# Computed mutation notes for a nanobody against a DUF2551 domain-containing protein

The target was the DUF2551 domain-containing protein from Archaea.

Target sequence: MEPLRLRIKRRLEVYLELDIDGIRKFVINILLELKKVTVDMLYREINKKFKVSYSAVASTLGYIHSKLGILHAFKESYKTPTVYSLKEEYVDLIKSALVNKKPISIS

Starting nanobody, numbered sequentially along the chain: QVQLQESGGGLVQPGGSLRLSCAASGTIDDDSALGWYRQAPGKERELVASILGPDDTKYAESVEGRFTISRDNVKNTLYLQMNSLKPEDTAMYYCRDYFRESWGQGTQVTVSS

The two are predicted to dock like this:
């Protein structure tokens, strides 16, 4: 496994491991289902099950994009919202991390 | 590897406050993934609070609203401010750096009348 992919795997696993309230797992599943999302779309989907502020949703998406590095970000123009989509090369890694549900570090 | 050392525990009355510190021998910054755990006698170690990225904090329901996790990137120190302490908060408290896979040795918090 290449170094970048191994780093992404480790960060994704920690991200989900620390998901005390389950919101992070819910978000990642939405990204897998919808393929392309904006902050507005994610906000609406999350708030069907959780009560989360718009700013918290934006921060979550920003973290997944810039720190986990598993999203493409695209703006059609400066007036349109950023559209996020999962990088195809990491979809298998993401699905594997979701199946490996742990609070392993709690023990 | 990074070494972690907790401090600030002690004996306190119910309703009191304590501030725990976790000093790291290496860098703690916005790219760190950090948490506080606690373990009461005869119980499993449980995650109490975590901080990921600049300010993405999460808390166990049992402490939400009473405890605050924070980080000082200049001092390379993680904090846990514990207010409105209850006897049920009595435990050994540990800090963890997830990416460096490090644990502290713990600091005892005892809440009793």
């Amino acid at each position: 496994m290449e170094p970048l992919r191994l780093r992404i795997k480790r960060r994704l696993e920690v991200y989900l491991e620390l998901d005390i309230d389950g919101i992070r797992k819910f978000v990642i599943n939405i990204l897998l289902e919808l393929k392309k999302v904006t902050v507005d779309m994610l906000y609406r989907e999350i708030n069907k099950k959780f009560k989360v502020s718009y700013s918290a949703v934006a921060s979550t998406l920003g973290y997944i994009h810039s720190k986990l590095g598993i999203l493409h970000a695209f703006k059609e123009s400066y007036k349109t919202p950023t559209v996020y989509s999962l990088k195809e090369e990491y979809v298998d890694l993401i699905k594997s991390a979701l199946v490996n549900k742990k609070p392993i570090s709690i023990s | 590897q990074v070494q972690l050392q907790e401090s600030g525990g002690g004996l306190v009355q119910p309703g009191g406050s304590l501030r725990l510190s976790c000093a790291a021998s290496g860098t703690i910054d916005d790219d760190s993934a950090l948490g506080w755990y606690r373990q009461a006698p005869g119980k499993e170690r449980e995650l109490v609070a975590s901080i990921l990225g600049p300010d993405d904090t999460k808390y166990a329901e049992s402490v939400e609203g009473r405890f605050t996790i924070s980080r000082d990137n200049v001092k390379n120190t993680l904090y846990l401010q514990m207010n409105s302490l209850k006897p049920e908060d009595t435990a050994m408290y540990y800090c963890r750096d997830y990416f460096r896979e490090s644990w502290g040795q713990g600091t005892q918090v005892t809440v009793s009348s």

The structures and the outcomes given here were all computed by models; none was measured in an experiment.

## 1. p.Arg96Asn

Comment attached to p.Arg96Asn, made in the starting design as the first parent: predicted to hurt binding. The loss was plain, and the parent was kept. Residue 96 lies in CDR3 of the binder. Neither the original Arg96 nor the new Asn96 held a lasting contact with the target, so the contacts do not explain the result. The mutation did remove a positive charge, and that charge may have mattered at longer range than a direct contact.

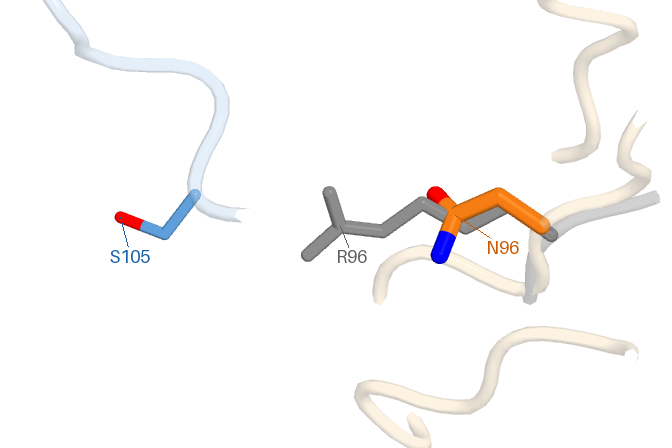
Close-up of p.Arg96Asn with target Ser105; the old side chain is gray, the new one orange and the target blue. These views use one predicted model apiece and draw its polar contacts as dashes; the text follows the consensus of the predictions, so the two can differ.

## 2. p.Lys58Ser + p.Arg100His

The thing to know about p.Lys58Ser + p.Arg100His is that the pair was predicted to weaken the interaction with the target. The drop was plain, and the parent stayed as it was. In CDR2, Lys58 had formed a salt bridge with target Asp21 and lain against Ile20, Asp21 and Arg24, the last of which is also positive. Ser58 gave up the salt bridge but hydrogen-bonded to Asp21 and to the backbone of Ile20 and Asp21, while still touching Ile20. In CDR3, residue 100 made no stable target contact before or after. Elsewhere, binder Ser50 gained a hydrogen bond to the backbone of Leu18, and Leu52 reached Leu18 and Arg24. These contacts look favorable, so they do not account for the loss, and the two mutations cannot be separated here.

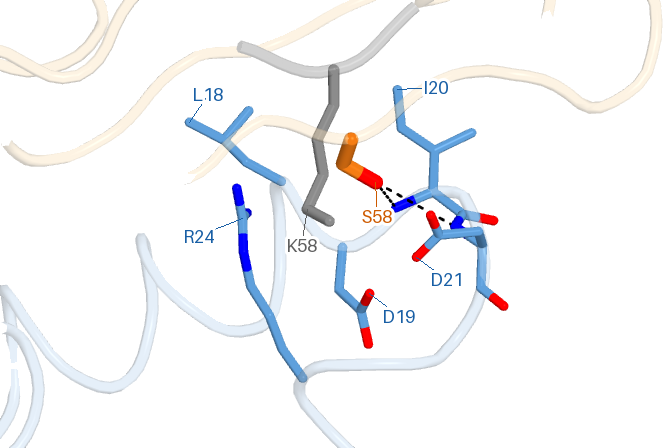
Close-up of p.Lys58Ser with target Leu18, Asp19, Ile20, Asp21 and Arg24.

## 3. p.Gly53Asn + p.Arg96Lys

Relative to the parent, p.Gly53Asn + p.Arg96Lys was predicted to leave the association with the target essentially unaltered, and the pair was not carried forward. Gly53, in CDR2, had only grazed target Tyr63; Asn53 rested against it more firmly. In CDR3, Lys96 came marginally close to Glu17 and Ser105, where Arg96 had made no lasting contact. Leu52 of the binder also gained contacts with Leu18 and Arg24. Lysine preserves the positive charge at position 96, which may be why this pair avoided the loss seen with asparagine there, although the simultaneous change at position 53 leaves that open.

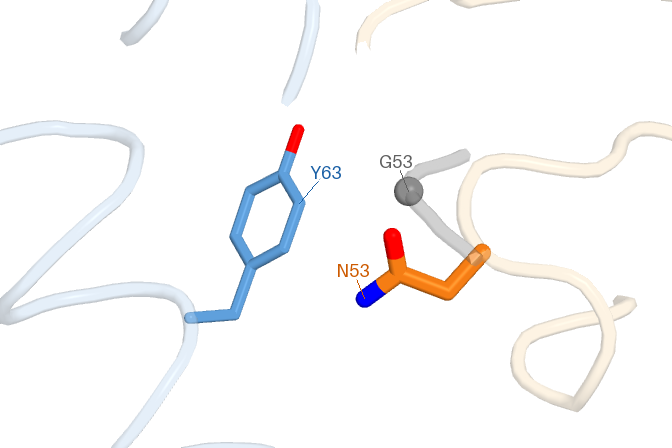
Close-up of p.Gly53Asn with target Tyr63.

## 4. p.Lys58Trp + p.Tyr59Trp

On the model's reading, p.Lys58Trp + p.Tyr59Trp was a loss for binding, and a large one. The parent was retained. These neighbors sit in CDR2. Lys58 had paired with the negative Asp21 and lain along Ile20 and Arg24, while Tyr59 had brushed Ile20. With both tryptophans in place, the prediction gave no trustworthy placement of the binder, so no new contacts can be described. Two bulky aromatic side chains may have been too large for this part of the interface, but the result does not show which was the more harmful.

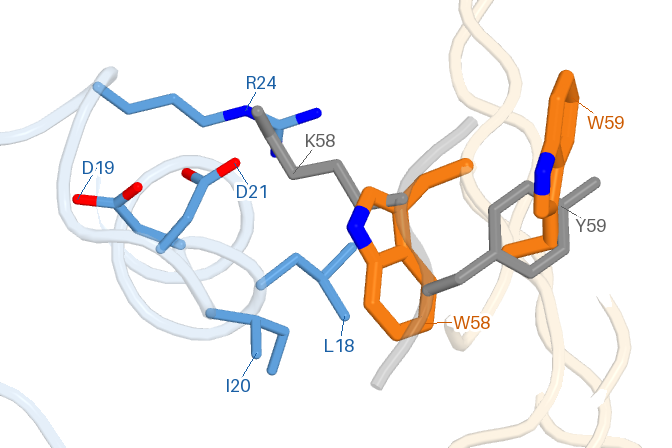
Close-up of p.Lys58Trp + p.Tyr59Trp with target Leu18, Asp19, Ile20, Asp21 and Arg24.

## 5. p.Leu52Ser

Introduced into the parent, p.Leu52Ser produced a large predicted loss in binding to the target, and it was discarded. Leu52 is a CDR2 residue whose apolar side chain had lain against target Tyr15 and Tyr63. The serine variant had no dependable predicted pose, leaving its contacts unknown. Serine is smaller and polar, so it probably could not replace the hydrophobic contact that leucine made with the two tyrosines.

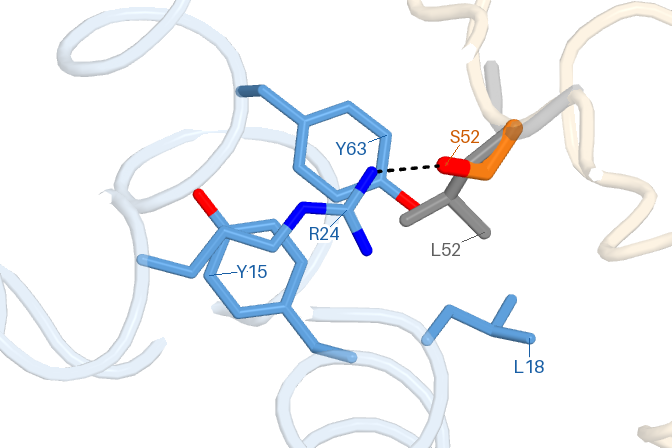
Close-up of p.Leu52Ser with target Tyr15, Leu18, Arg24 and Tyr63.

## 6. p.Lys58Ser + p.Tyr98Arg

Comment attached to p.Lys58Ser + p.Tyr98Arg: predicted to help binding. The gain was plain, and the double mutant became the new parent. As in step 2, Ser58 exchanged the lysine salt bridge for hydrogen bonds to Asp21 and to the backbone of Ile20 and Asp21. In CDR3, Tyr98 had touched Val14, Glu17 and Leu18. Arg98 kept the contacts with Val14 and Glu17, added a salt bridge with Glu17, and made a hydrogen bond to Arg10 through its own backbone, despite lying near that residue's like charge. Ser50 also gained hydrogen bonds to Arg24 and to the backbone of Leu18, and Asp31 came to rest against Lys67. The new charge pairing with Glu17 is a plausible contributor, but neither mutation was tested alone.

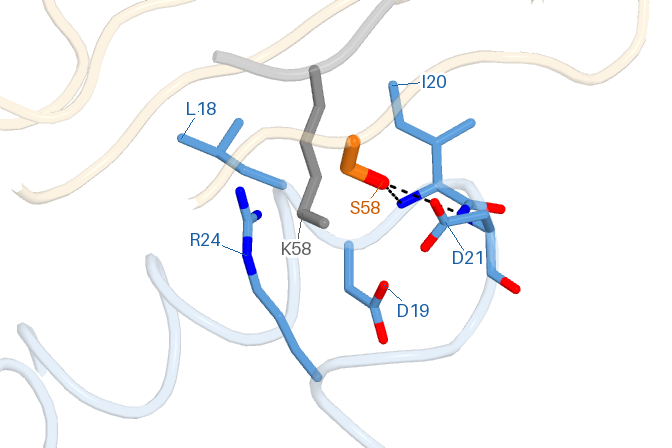
Close-up of p.Lys58Ser with target Leu18, Asp19, Ile20, Asp21 and Arg24.

## 7. p.Leu34Ala

The thing to know about p.Leu34Ala is that it was predicted to weaken the interaction with the target severely. The parent was unchanged. Leu34, in CDR1, had made only a marginal contact with target Leu18, and the alanine variant yielded no reliable pose. So slight a contact does not explain so large a loss. Alanine is much smaller, and the missing bulk may have disturbed the binder's own loops, though the contacts cannot confirm this.

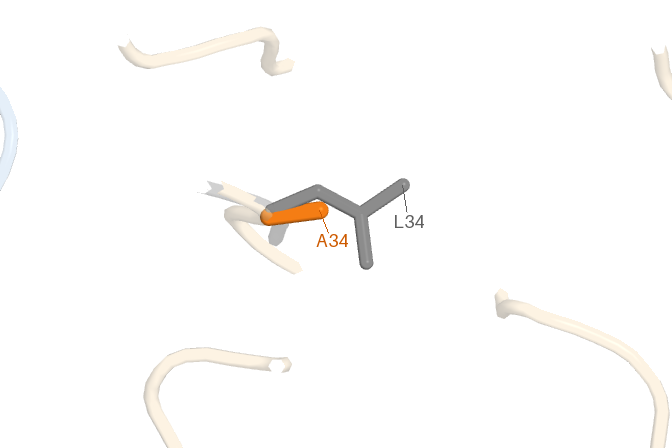
Close-up of p.Leu34Ala, with the variant laid onto the earlier design's pose and no target residue close enough to be drawn.

## 8. p.Leu52Lys

Relative to the parent, p.Leu52Lys was predicted to weaken the association with the target by a large margin, and it was rejected. In this parent, Leu52 touched target Tyr15, Leu18 and Tyr63, a largely hydrophobic set of neighbors. The lysine variant could not be placed with confidence. Lysine is long enough to reach outward but carries a charge, which probably suits these neighbors poorly. Together with the serine result in step 5, this suggests that polar character is unwelcome at position 52, whether the side chain is short or long.

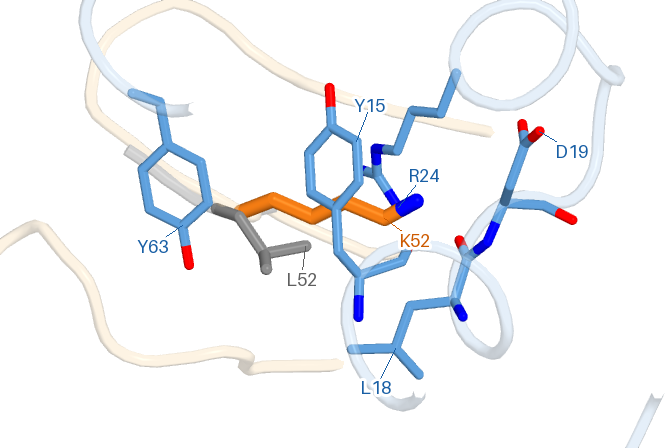
Close-up of p.Leu52Lys, laid onto the earlier design's pose, with target Tyr15, Leu18, Asp19, Arg24 and Tyr63.

## 9. p.Gly53Arg

On the model's reading, p.Gly53Arg was a loss for binding, again a large one, and the parent stood. Gly53 in CDR2 had no side chain to offer and only skimmed target Tyr63. The arginine variant gave no pose that could be trusted. Asparagine had been tolerated at this position in step 3, alongside another mutation, so a modest side chain may fit where a long, charged one does not. Whether length or charge was the problem remains unresolved.

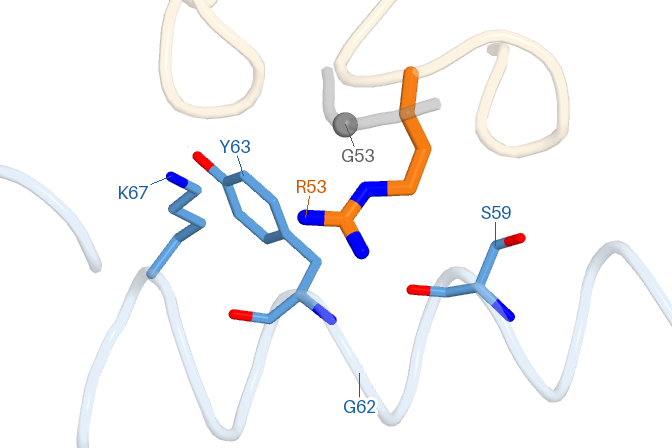
Close-up of p.Gly53Arg, laid onto the earlier design's pose, with target Ser59, Gly62, Tyr63 and Lys67.

## 10. p.Glu101Leu

Introduced into the parent, p.Glu101Leu produced a large predicted loss in binding to the target, and the parent was kept. Glu101, in CDR3, had formed a salt bridge with target Arg10. Leucine has no charge and cannot form that pairing, which is the likeliest reason for the loss. Because the variant's predicted placement was unreliable, whatever contacts Leu101 might have made instead are unknown.

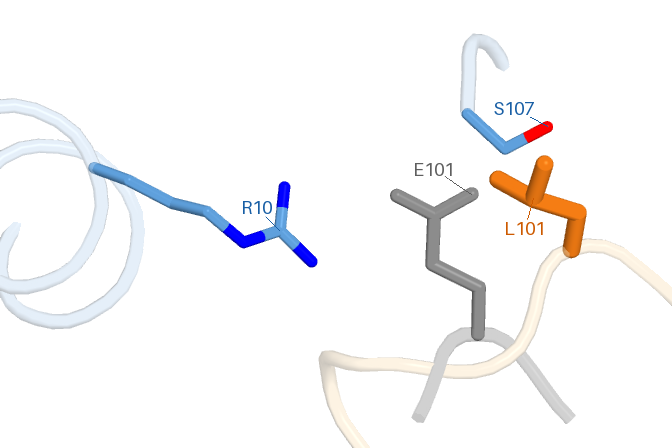
Close-up of p.Glu101Leu, laid onto the earlier design's pose, with target Arg10 and Ser107.

## 11. p.Pro54Leu

Comment attached to p.Pro54Leu: predicted to help binding. The improvement was plain, and the mutation was carried into a new parent. Pro54, in CDR2, had only skirted target Ser59, and Leu54 made no lasting contact at all. The changes lay elsewhere. Binder Asp30 gained a salt bridge with Lys67, and Leu52 moved against Arg24. In exchange, Asp31 lost its contact with Lys67, Leu52 its contact with Leu18, and Asp56 its hydrogen bond to Tyr15. The new charge pair may have contributed, but with gains and losses so mixed, the contacts do not settle the cause.

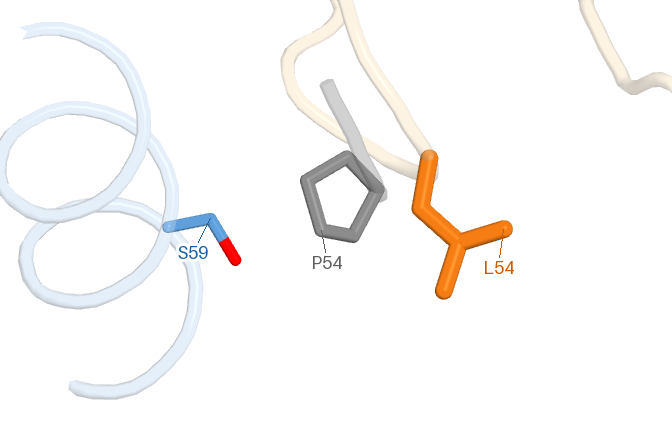
Close-up of p.Pro54Leu with target Ser59.

## 12. p.Ser50Trp + p.Arg96Tyr

The thing to know about p.Ser50Trp + p.Arg96Tyr is that the pair was predicted to weaken the interaction with the target greatly. The parent did not change. Ser50, in CDR2, had hydrogen-bonded to Arg24 and to the backbone of Leu18 while touching Leu18. Arg96, in CDR3, was by now in a salt bridge with Glu17. Neither tryptophan nor tyrosine had a credible predicted placement. Tyrosine lacks the positive charge needed to pair with Glu17, and tryptophan is far larger than serine, so either change could have done the damage.

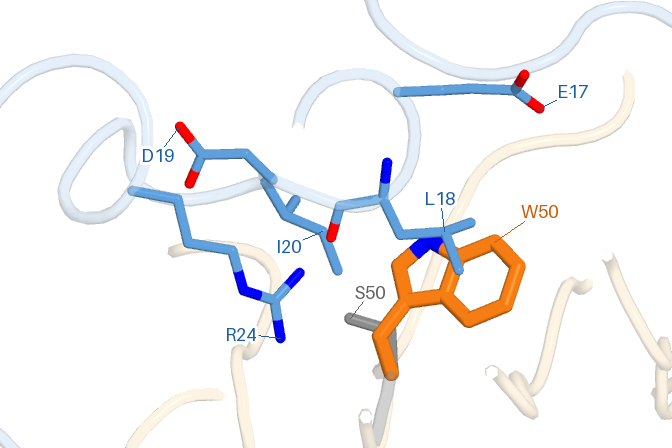
Close-up of p.Ser50Trp, laid onto the earlier design's pose, with target Glu17, Leu18, Asp19, Ile20 and Arg24.

## 13. p.Asp55Asn

Relative to the parent, p.Asp55Asn was predicted to make no real difference to the association with the target, and it was not adopted. Asp55, in CDR2, had hydrogen-bonded to target Ser59, and Asn55 did the same. Nearby, Leu52 exchanged contact with Arg24 for contact with Leu18, and Asp56 regained a hydrogen bond to Tyr15. Both side chains are polar and of similar size, which suggests that the negative charge itself counts for little here.

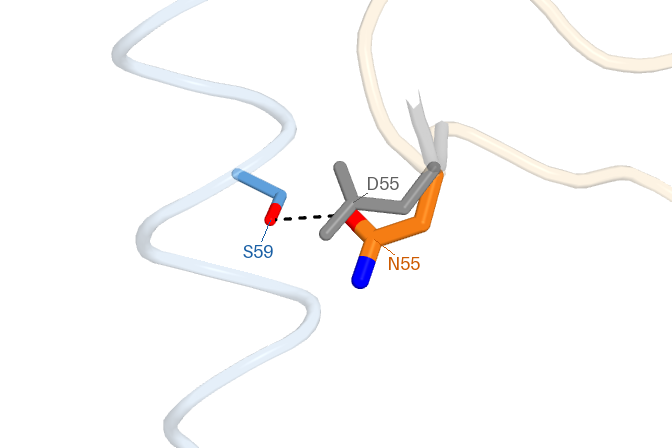
Close-up of p.Asp55Asn with target Ser59.

## 14. p.Thr57Asn + p.Arg98Lys

On the model's reading, p.Thr57Asn + p.Arg98Lys was a loss for binding, of plain size, and the parent was retained. In CDR2, residue 57 stayed at the edge of Arg24 before and after. In CDR3, Lys98 preserved the salt bridge with Glu17 and the contacts with Val14 and Glu17, and its backbone hydrogen-bonded to Arg10. The neighboring Phe99 lost its own backbone hydrogen bond to Arg10. Since lysine kept both the charge and its pairing, the contacts give no clear reason for the loss, and it cannot be assigned to either mutation.

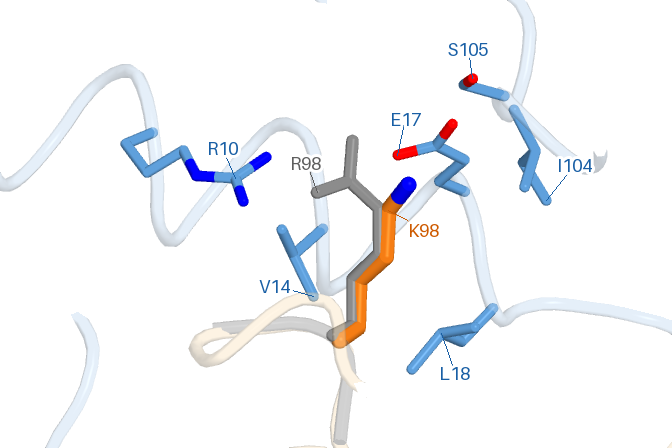
Close-up of p.Arg98Lys with target Arg10, Val14, Glu17, Leu18, Ile104 and Ser105.

## 15. p.Asp56Gln

Introduced into the parent, p.Asp56Gln produced a plain predicted gain in binding to the target, and it was carried forward into the next parent. Asp56, in CDR2, had formed a salt bridge with target Arg24, hydrogen-bonded to and touched Thr60, and used its backbone to hydrogen-bond to Arg24. Gln56 gave up the salt bridge but kept the backbone hydrogen bond and the one to Thr60. It also added a hydrogen bond to the backbone of Ser59 and lay against Tyr63. Leu52 again exchanged Arg24 for Leu18. Glutamine's longer, neutral side chain may have offset the lost charge pair through these extra contacts.

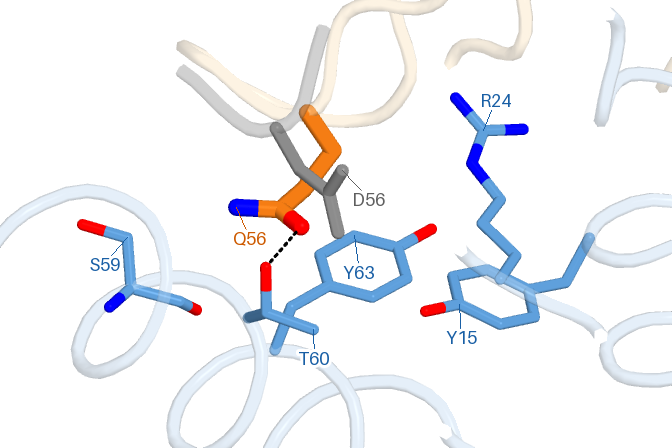
Close-up of p.Asp56Gln with target Tyr15, Arg24, Ser59, Thr60 and Tyr63.

## 16. p.Leu52Ser + p.Phe99Asp

Comment attached to p.Leu52Ser + p.Phe99Asp: predicted to hurt binding, and by a wide margin. The parent was kept. Leu52 had again been in contact with target Tyr15, Leu18 and Tyr63. Phe99, in CDR3, had lain against Arg11 and Val14, with its backbone hydrogen-bonded to Arg10. No firm pose emerged for the double mutant. The loss of leucine's hydrophobic contact could be enough to explain the result, since p.Leu52Ser alone was heavily unfavorable in an earlier parent. The effect of aspartate at position 99 therefore remains unknown.

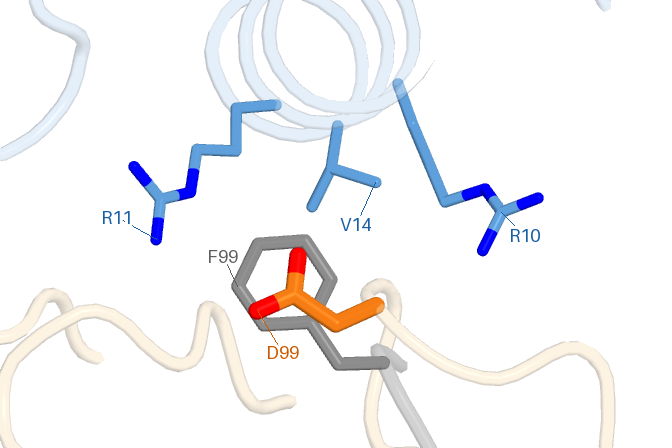
Close-up of p.Phe99Asp with target Arg10, Arg11 and Val14.

## 17. p.Phe99Ile

The thing to know about p.Phe99Ile is that it was predicted to leave the interaction with the target essentially alone, and the parent was not replaced. Ile99 kept the backbone hydrogen bond to Arg10 and the contact with Val14 but lost the one with Arg11. Isoleucine is apolar but not aromatic, so a hydrophobic side chain may be sufficient here without a ring.

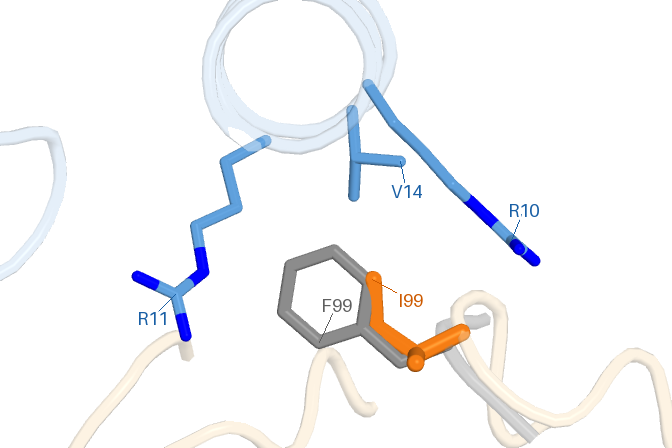
Close-up of p.Phe99Ile with target Arg10, Arg11 and Val14.

## Final design

The best design overall was the parent established in step 15, carrying p.Lys58Ser + p.Tyr98Arg + p.Pro54Leu + p.Asp56Gln. It was predicted to bind far better than the starting nanobody, with a confidently modelled interface.

Final sequence: QVQLQESGGGLVQPGGSLRLSCAASGTIDDDSALGWYRQAPGKERELVASILGLDQTSYAESVEGRFTISRDNVKNTLYLQMNSLKPEDTAMYYCRDRFRESWGQGTQVTVSS

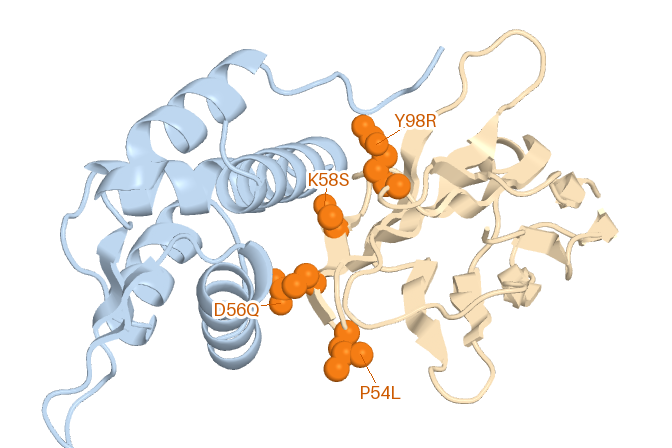
The whole final complex, with the target pale blue, the binder pale orange and the side chains that differ from the start shown as orange spheres.

## What this target wants from a binder

The predictions favor a hydrophobic center flanked by matched charges. Position 52 is the clearest case: leucine meets target Tyr15, Leu18 and Tyr63, and both serine and lysine were heavily penalized. Position 99 also appears to favor an apolar side chain against Val14, with phenylalanine and isoleucine about equal.

In CDR3, the predictions favor positive charge facing Glu17. Arginine is the safest choice at positions 96 and 98. Lysine at 96 was neutral in a pair, while lysine at 98 was part of a losing pair. At position 101, a negative residue is favored opposite Arg10. In the final model, Asp30 and Asp31 likewise pair with Lys67 and Arg11, though neither was mutated.

In CDR2, small or neutral polar side chains suit the rim. Gln56 was favored over aspartate, and residue 55 needs a hydrogen-bonding group for Ser59 more than it needs a charge. Ser58 hydrogen-bonds well around Ile20 and Asp21, but it appeared in both a losing and a winning pair, so its own value is uncertain. Leu54 was favored without a clear contact-based reason.

The predictions advise against arginine at position 53 and alanine at position 34. They also caution against tryptophan at positions 50, 58 and 59, although those large losses came only from paired mutations.